# A Nanobody on a Carrier Domain: Greasy Helices Beside Charged Loops

How does a small antibody domain hold a surface that is greasy in the middle and charged at its edges? That is the problem here. The target is a carrier domain-containing protein from Pseudoalteromonas luteoviacea, and the binder is a nanobody, which meets it through three variable loops (CDR1, CDR2, CDR3) and some framework. Every structure and every binding outcome below is computed; none is measured.

Target sequence: MKDIEQTVLALCQEILNLESVSLQDDFFDIGGDSLSAIKLLSRTDALYGEDALTADALFEDGRLGAVAEFITQNQTATA

Starting nanobody, the first reference: QVQLQESGGGLVQAGGSLKLSCTASGLTISNFYMGWFRQIARKKREFVASIRRRRGTTNYLDSVKGRFIISRDDAKNTLYLQMNSLKPEDTAVYYCAAFGYYYEGGYGIGLDYWGQGTQVTVSS

Folding the sequences together gives this model.
């Protein structure tokens, strides 16, 4: 969980070109849009497998902590 | 070197159809999150459609749902956009894009590539 949290934060910092982000930030509130969402999804696909994060989940709850939790649950469920 | 080359644009009357192609070299499209974007002069590029790497899950801009169909042919390394029931508001330059991620040794970098664009003009 903490490794996935740190990865999500780092990815969002890079994609959105921000100096810092937190788990409480909402991806779309801090500058995310459809293009940056596709970039995020492409990276989580590469790292955690396709559909580890989904567009529906991201748009439903864009808080970075919630994103990390969604990915974690998908990793744990396949174990 | 990576290259995405769009083709199939042109002038068409409202209600008509066009099929855009995007042929890739230097990358394998089935390893990338592929998409089509469009741009009217000096405005930000607008998302049109995307198709995911392996399972091919598609997403569409609401205003093109039911009219546009994204697809790909992995053997030809080519992405397609079938555009039906075209409207004057669909007039734009259409761009093919590929979004990937290279990860090795705890280090990762985005691999984001764009084509040069193809003009689609829909007359009323």
């Amino acid at each position: 969980m903490k490794d996935i949290e740190q990865t999500v934060l780092a990815l969002c910092q890079e994609i959105l070109n921000l100096e810092s982000v937190s788990l409480q930030d909402d991806f779309f509130d801090i500058g995310g849009d459809s293009l940056s969402a596709i970039k995020l999804l492409s990276r989580t696909d590469a790292l955690y497998g396709e559909d580890a994060l989904t567009a529906d989940a991201l748009f439903e709850d864009g808080r970075l902590g919630a994103v990390a939790e969604f990915i974690t649950q998908n990793q744990t469920a396949t174990a | 070197q990576v290259q995405l080359q769009e083709s199939g644009g042109g002038l068409v009357q409202a209600g008509g159809s066009l099929k855009l192609s995007c042929t890739a070299s230097g990358l394998t499209i089935s390893n990338f999150y592929m998409g089509w974007f469009r741009q009217i002069a000096r405005k930000k590029r607008e998302f049109v459609a995307s198709i995911r790497r392996r399972r091919g899950t598609t997403n569409y801009l609401d205003s093109v749902k039911g009219r546009f169909i994204i697809s790909r042919d992995d053997a030809k390394n080519t992405l397609y956009l079938q555009m039906n029931s075209l409207k004057p508001e669909d007039t734009a330059v259409y761009y093919c894009a590929a979004f990937g991620y290279y990860y090795e040794g705890g280090y990762g970098i985005g691999l984001d590539y764009w084509g040069q664009g193809t003009q689609v003009t829909v007359s009323s």

Residues are numbered sequentially along each chain as shown. On the target, L35, I38, L41 and L47 offer greasy helix surface. K39 and R43 add positive charge nearby, while D45, E50 and D51 add negative charge. A binder must bury the first group without leaving the others unanswered.

In the starting model, the binder's F37, F47, F99 and W114 cover the greasy patch around L35 and I38. Its CDR2 arginines face the acidic residues, and D112 in CDR3 pairs with K39 and R43. Each mutant below is compared with the reference, the best design so far.

## The CDR3 loop over the helices

Is this binder a worse binder after G100P, a single swap in CDR3, than the reference is?

Prediction: Yes, it binds far worse, so the reference stays. G100 makes only slight contact with the target's S42 and R43, and with P100 the model finds no dependable placement on the target. A likely reason is that proline is much more rigid than glycine and may not allow the loop shape used here.

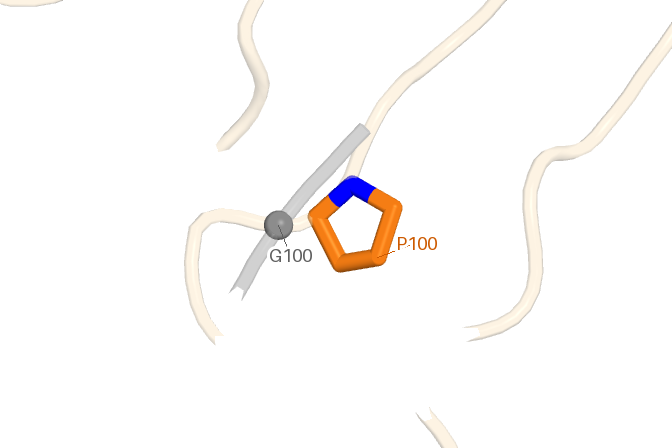
Close-up of G100P, old side chain gray and new one orange; target residues are blue in these views, but none lies close enough to be drawn here. Only one of the repeated predictions is pictured each time, with dashes for its possible hydrogen bonds; the description keeps to bonds found in a majority of the models.

Would one anticipate the F99I, Y101G, Y103D, D112N mutant, with four CDR3 swaps, to bind the target less well than the reference?

Prediction: Yes, far weaker binding is anticipated, and the reference is kept. F99 covers L35, I38 and K39; Y101 lies against L11, R43, A46 and L47; Y103 touches L47; D112 bridges to K39 and R43. No reliable docked arrangement survives the swaps. Losing large aromatic surface probably contributes, but four changes together leave the blame unassigned.

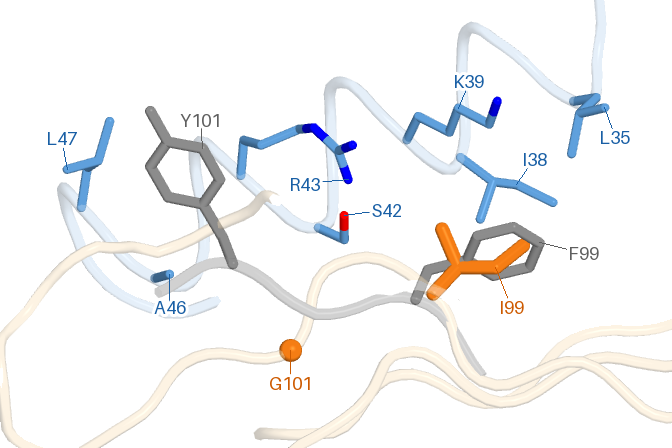
Close-up of F99I and Y101G, laid onto the earlier design's pose, with target residues L35, I38, K39, S42, R43, A46 and L47.

Would Y33F, S50G, R53W, F99L be a step backward for this binder, with one swap in CDR1, two in CDR2 and one in CDR3?

Prediction: No, more like standing still; the reference is unchanged. F33 keeps Y33's contacts with I38, L41 and S42. L99 holds I38 but gives up L35 and K39. G50 loses a faint touch on I38, and W53 stays at the margin near D45 and E50. The backbone of F47 gains a hydrogen bond to S34. Small gains and losses may cancel, though the contacts cannot prove it.

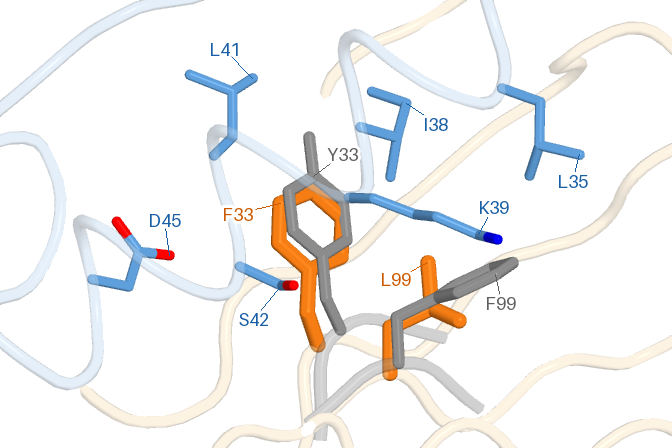
Close-up of Y33F and F99L with target residues L35, I38, K39, L41, S42 and D45.

## The CDR2 loop and the acidic edge

Pick the right word for the binding of the R52S, R53S mutant, which changes two neighbors in CDR2: stronger or weaker?

Prediction: Stronger. This mutant becomes the new reference, even though R52 gives up salt bridges to D45 and D51, packing on E50 and a side-chain hydrogen bond to the backbone of L53. S52 and S53 touch the acidic edge only lightly. The contacts alone do not explain the gain. One inference is that four consecutive arginines repel one another, and removing two relieves that strain.

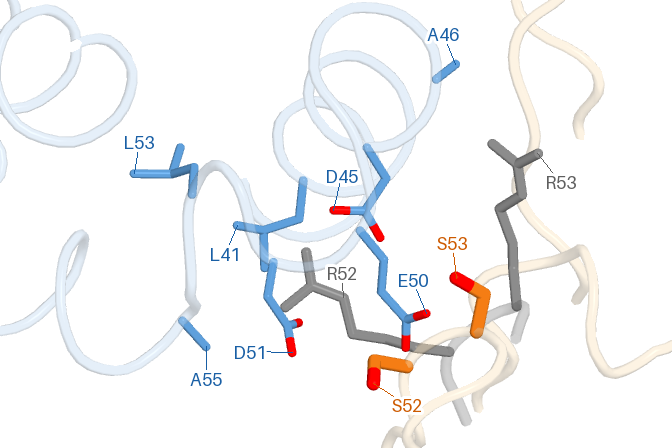
Close-up of R52S and R53S with target residues L41, D45, A46, E50, D51, L53 and A55.

Is this binder a worse binder after S52H, S53K, R54K, Y101M than the reference is? Three swaps fall in CDR2 and one in CDR3.

Prediction: Yes, it binds far worse, and the serine-bearing reference stays. Its S52, S53 and R54 have only light contacts with the acidic edge, whereas Y101 packs on R43, A46 and L47. The mutant has no trustworthy placement. Replacing the aromatic ring of Y101 with a flexible chain may hurt, but the CDR2 swaps could matter as well.

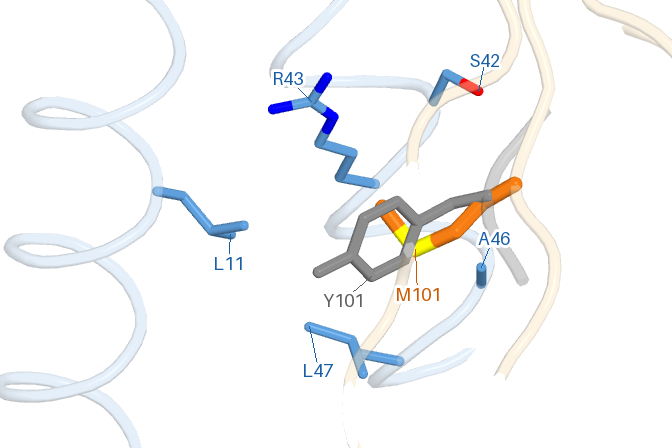
Close-up of Y101M with target residues L11, S42, R43, A46 and L47.

Would one anticipate the M34V, S52G, S53K, Y101P mutant, changed in all three CDRs, to bind the target less well than the reference?

Prediction: Yes, much weaker binding is anticipated, and nothing is carried forward. M34 has no lasting contact with the target, and S52 and S53 have only slight ones. Y101 is the substantial contact at risk, against R43, A46 and L47. The modelled complex loses its definite arrangement. Proline offers no aromatic ring to replace tyrosine's, a plausible but unisolated cause.

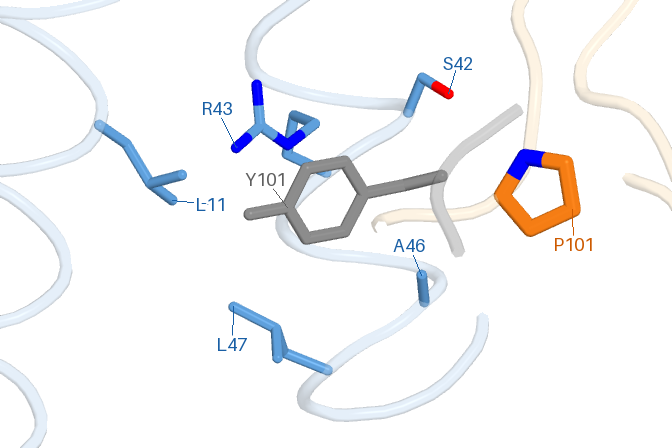
Close-up of Y101P with target residues L11, S42, R43, A46 and L47.

## CDR1 position 33 and its neighbors

Would Y33L, a lone swap in CDR1, be a step backward for this binder?

Prediction: No, a step forward, and L33 joins the reference. Leucine keeps the packing on I38, L41 and S42, while the backbone of S53 gains a hydrogen bond to E50. The inference is modest: a greasy, non-aromatic side chain suits the neighboring I38 and L41. Why it should beat tyrosine is not clear from contacts that are nearly the same.

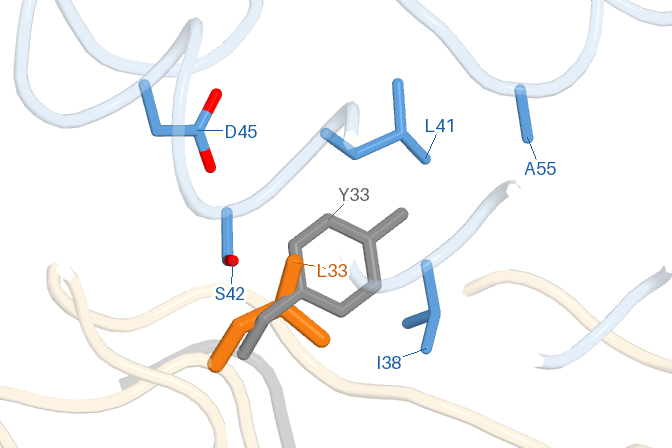
Close-up of Y33L with target residues I38, L41, S42, D45 and A55.

Pick the right word for the binding of the S52W, S53I, T57E, G100S mutant, with three swaps in CDR2 and one in CDR3: stronger or weaker?

Prediction: Weaker, by a wide margin; the reference holds. There, the side chains of S52 and S53 hydrogen-bond to E50, helped by S53's backbone, and T57 hydrogen-bonds to D51. G100 sits lightly by S42 and R43. The mutant yields no settled interface. E57 would bring negative charge toward the acidic D51, a likely penalty among several possible ones.

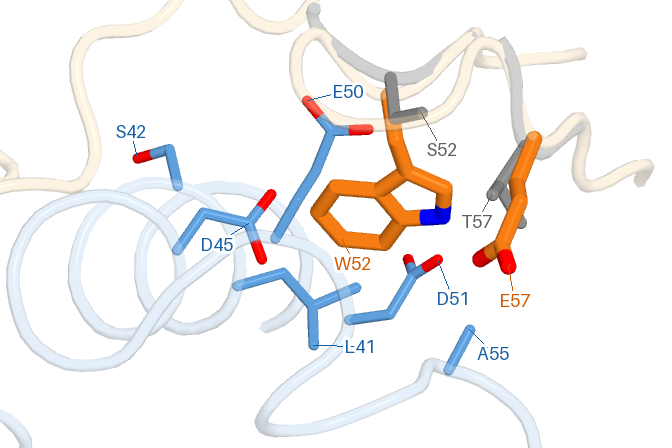
Close-up of S52W and T57E, laid onto the earlier design's pose, with target residues L41, S42, D45, E50, D51 and A55.

Is this binder a worse binder after L33V, S52Y, F99W, D112M, swaps spread over all three CDRs, than the reference is?

Prediction: Yes, it binds far worse, so L33 and its partners remain. The reference uses L33 on I38, L41 and S42, S52 on E50, F99 on L35, I38 and K39, and D112 in salt bridges with K39 and R43. The model cannot place the mutant consistently. Methionine has no charge to answer K39 and R43, which may be part of the problem.

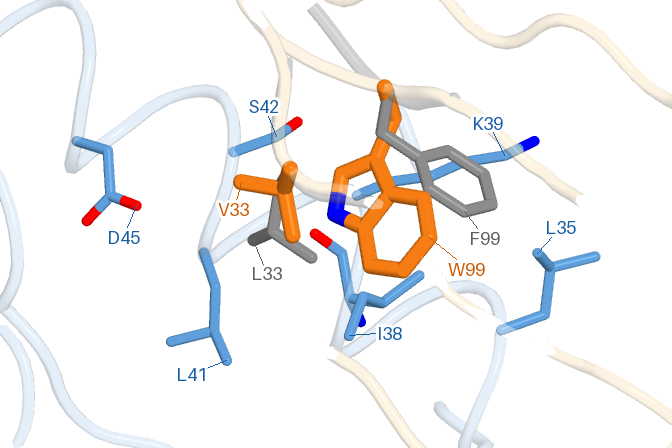
Close-up of F99W and L33V, laid onto the earlier design's pose, with target residues L35, I38, K39, L41, S42 and D45.

## CDR3 position 101 and the surrounding rim

Would one anticipate the T58A, Y101F mutant, with one swap in CDR2 and one in CDR3, to bind the target less well than the reference?

Prediction: Yes, weaker binding is anticipated, though not a collapse; the reference stays. Position 58 has no lasting target contact before or after. F101 still packs on R43, A46 and L47, and F47's backbone even gains a hydrogen bond to S34. The listed contacts do not explain the loss. Phenylalanine lacks tyrosine's polar hydroxyl, but this pair cannot isolate its effect.

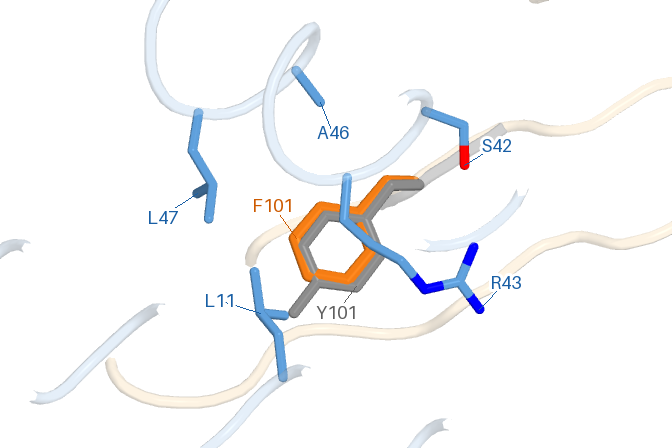
Close-up of Y101F with target residues L11, S42, R43, A46 and L47.

Would N59K, Y107S be a step backward for this binder, with one swap in CDR2 and one in CDR3?

Prediction: No, more like standing still, and neither swap is adopted. N59 only grazes A55; K59 packs on it and forms a salt bridge with D56, a natural match of opposite charges. Position 107 has no steady target contact in either version. Why the added contacts bring no predicted gain remains unexplained.

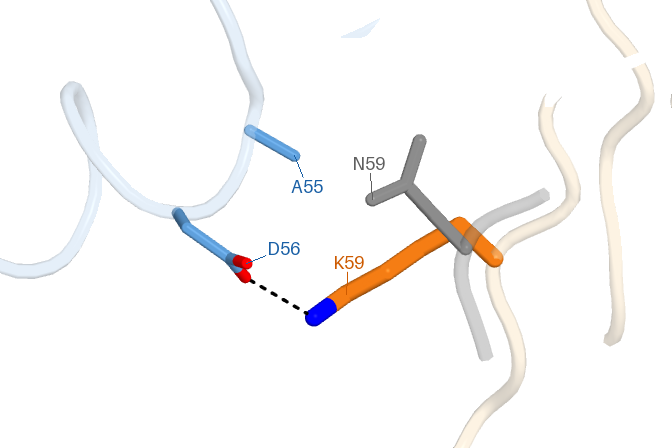
Close-up of N59K with target residues A55 and D56.

Pick the right word for the binding of the L33Y, G56R, G100T, Y101D mutant, changed in all three CDRs: stronger or weaker?

Prediction: Weaker, and far so; the reference is untouched. Y33 matches L33's contacts, while R56 loses a faint touch on E50 and T100 a faint one on R43. S52 stops packing on E50. D101 keeps only A46, losing R43 and L47. A small, charged side chain is a poor substitute for a broad aromatic one beside L47, which probably contributes.

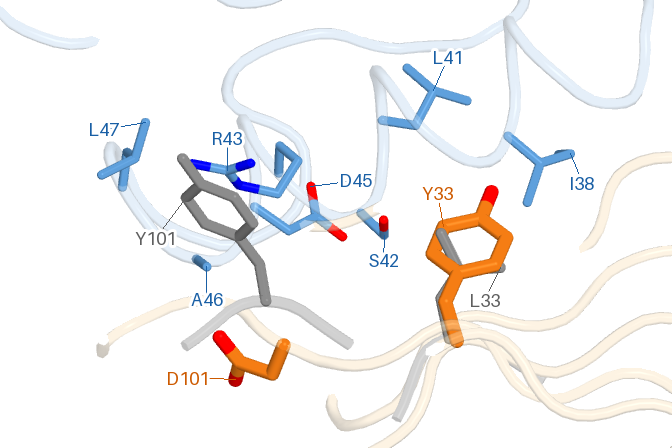
Close-up of L33Y and Y101D with target residues I38, L41, S42, R43, D45, A46 and L47.

Is this binder a worse binder after R55S, D112N, one swap in CDR2 and one in CDR3, than the reference is?

Prediction: Yes, it binds far worse, and both original residues stay. R55 packs on E50, bonds to it through its backbone and bridges to D51; D112 bridges to K39 and R43. The mutant has no clear modelled footing. Both swaps remove a charge that faces its opposite on the target, a reasonable explanation that leaves their shares unknown.

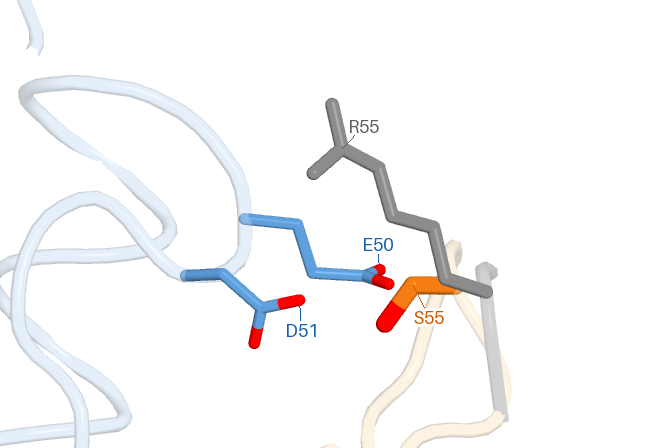
Close-up of R55S, laid onto the earlier design's pose, with target residues E50 and D51.

Would one anticipate the Y101F mutant, now with no companion swap, to bind the target less well than the reference?

Prediction: Yes, weaker binding is anticipated, and Y101 stays. F101 again packs on R43, A46 and L47, so the direct contacts look intact. Elsewhere, L33 loses I38, S52 stops packing on E50, and D112 loses its bridge to R43. With this swap isolated, the missing hydroxyl is the likely source, though the contacts do not show how it acts.

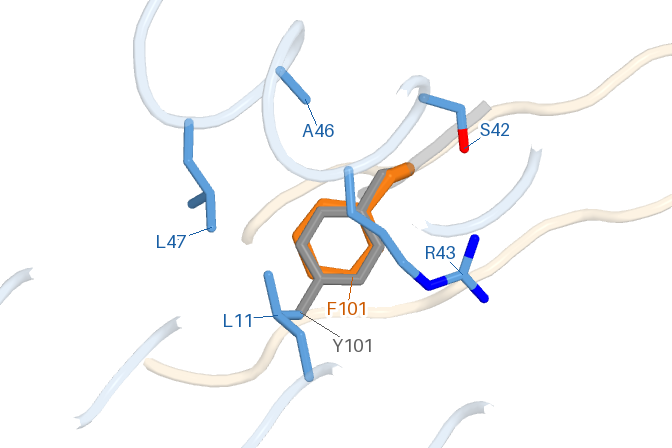
Close-up of the single swap Y101F with target residues L11, S42, R43, A46 and L47.

## CDR2 position 59 and the charged end of CDR3

Would N59K, G110D, one swap in CDR2 and one in CDR3, be a step backward for this binder?

Prediction: No, a step forward, and both swaps enter the reference. K59 packs on A55 and the target's F59 and bridges to D56. D110 forms a salt bridge with R43, where G110 barely reached. In exchange, R55 loses its bridge to D51, F99 its packing on K39, and D112 its bridge to R43. New pairs of opposite charge may outweigh those losses, but the two swaps are not separated.

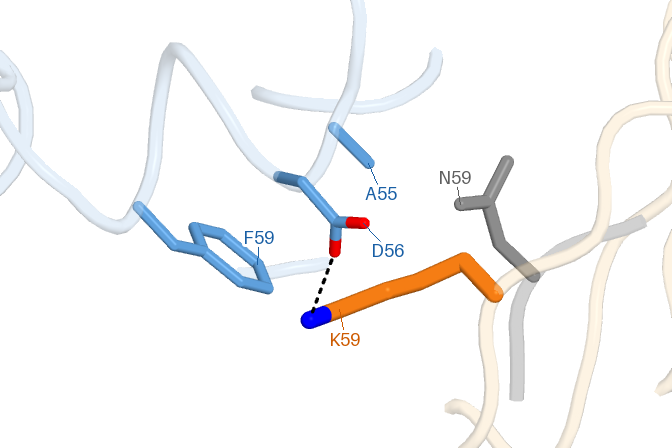
Close-up of N59K with target residues A55, D56 and F59.

Pick the right word for the binding of the S52N, D112Q mutant, with one swap in CDR2 and one in CDR3: stronger or weaker?

Prediction: Weaker, by a large margin; S52 and D112 are retained. S52 hydrogen-bonds to E50 and packs on it, while D112 bridges to K39. The mutant gives no convincing bound arrangement. Glutamine is neutral, so it cannot replace the aspartate's charge opposite K39; that likely matters, but N52 may too.

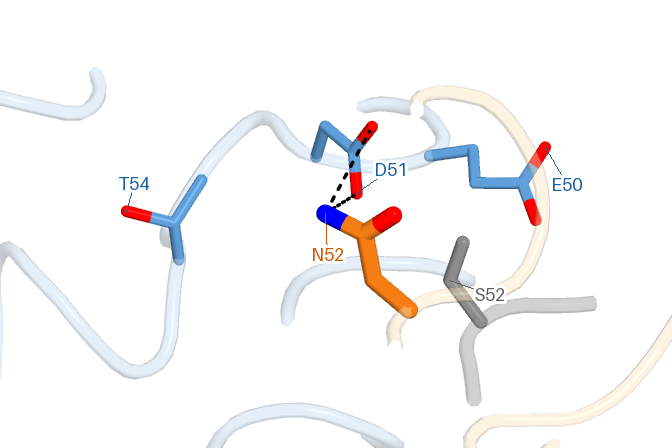
Close-up of S52N with target residues E50, D51 and T54.

Is this binder a worse binder after S50E, G56L, Y101I, Y103N, two swaps in CDR2 and two in CDR3, than the reference is?

Prediction: Yes, it binds far worse, and the reference stands. S50 lightly touches I38 and G56 lightly touches E50. The larger contacts are Y101 on R43, A46 and L47, and Y103 on L47. No stable modelled interface remains. Losing both aromatic rings near L47 is a likely contributor, though not a proven one.

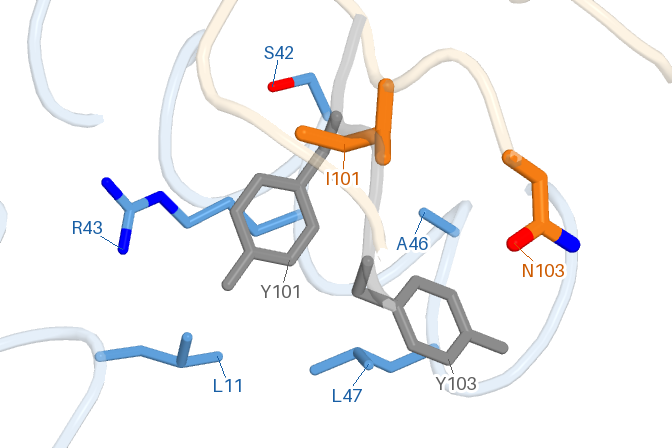
Close-up of Y101I and Y103N, laid onto the earlier design's pose, with target residues L11, S42, R43, A46 and L47.

Would one anticipate the R55H, K59W, Y103H, G105Y mutant, again split between CDR2 and CDR3, to bind the target less well than the reference?

Prediction: No; one would anticipate better binding, and all four swaps are carried forward. W59 packs on S34, A37, I38, A55 and F59, replacing K59's smaller contact and its bridge to D56. H55 keeps its E50 contacts and hydrogen-bonds to D51; H103 packs on A46 and L47. Y105 has no steady target contact. L33 loses S42, and the binder's K44 loses a bridge to the target's D33. Tryptophan's broad greasy surface may drive the gain, but the swaps are untested apart.

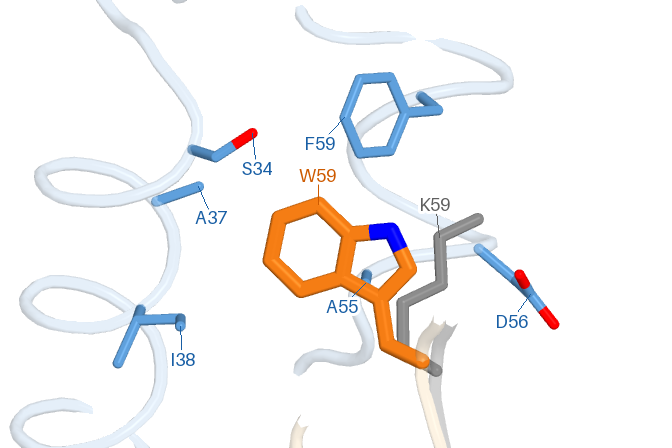
Close-up of K59W with target residues S34, A37, I38, A55, D56 and F59.

## The assembled interface

This last mutant is the overall best, and it is predicted to bind far better than the starting design. Its modelled interface is well defined.

Final nanobody: QVQLQESGGGLVQAGGSLKLSCTASGLTISNFLMGWFRQIARKKREFVASISSRHGTTWYLDSVKGRFIISRDDAKNTLYLQMNSLKPEDTAVYYCAAFGYYHEYGYGIDLDYWGQGTQVTVSS

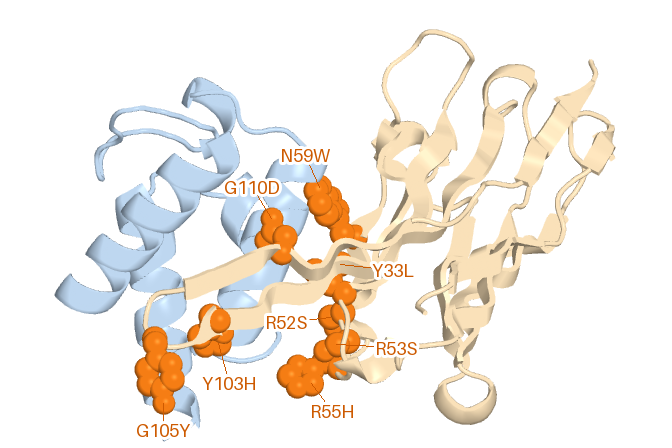
The whole final complex, target pale blue and binder pale orange, with side chains that differ from the start shown as orange spheres.

What does this target want from a binder? The predictions favor greasy side chains over the helices: F37, F47, F99 and W114 around L35 and I38, with L33 on I38 and L41. Position 33 has the clearest support, since Y33L improves the prediction alone. F99L is tolerated in one mixed mutant, so phenylalanine is not shown to be essential there. W59 extends the greasy cover to A37, A55 and F59, but its benefit is not isolated.

At position 101, the predictions favor tyrosine. Phenylalanine alone weakens binding, and every other replacement appears in a far weaker combination. Nearby, position 103 accepts histidine in the final design, while its aspartate and asparagine versions occur only in failing mixtures.

Toward E50 and D51, small polar residues at 52, 53 and 57 serve the final model well, with H55 alongside. More positive charge is not automatically better: removing R52 and R53 together helps. Toward K39 and R43, acids at 112 and 110 make sensible partners. Every mutant lacking D112 fares far worse, though always with other swaps present.

The predictions advise against proline at G100, the clearest single-swap warning. They also urge caution about neutralizing D112, trading Y101's ring for something small or charged, or placing an acid at 57 beside D51. Those last cautions rest partly on combined swaps, so they are leads to test one at a time.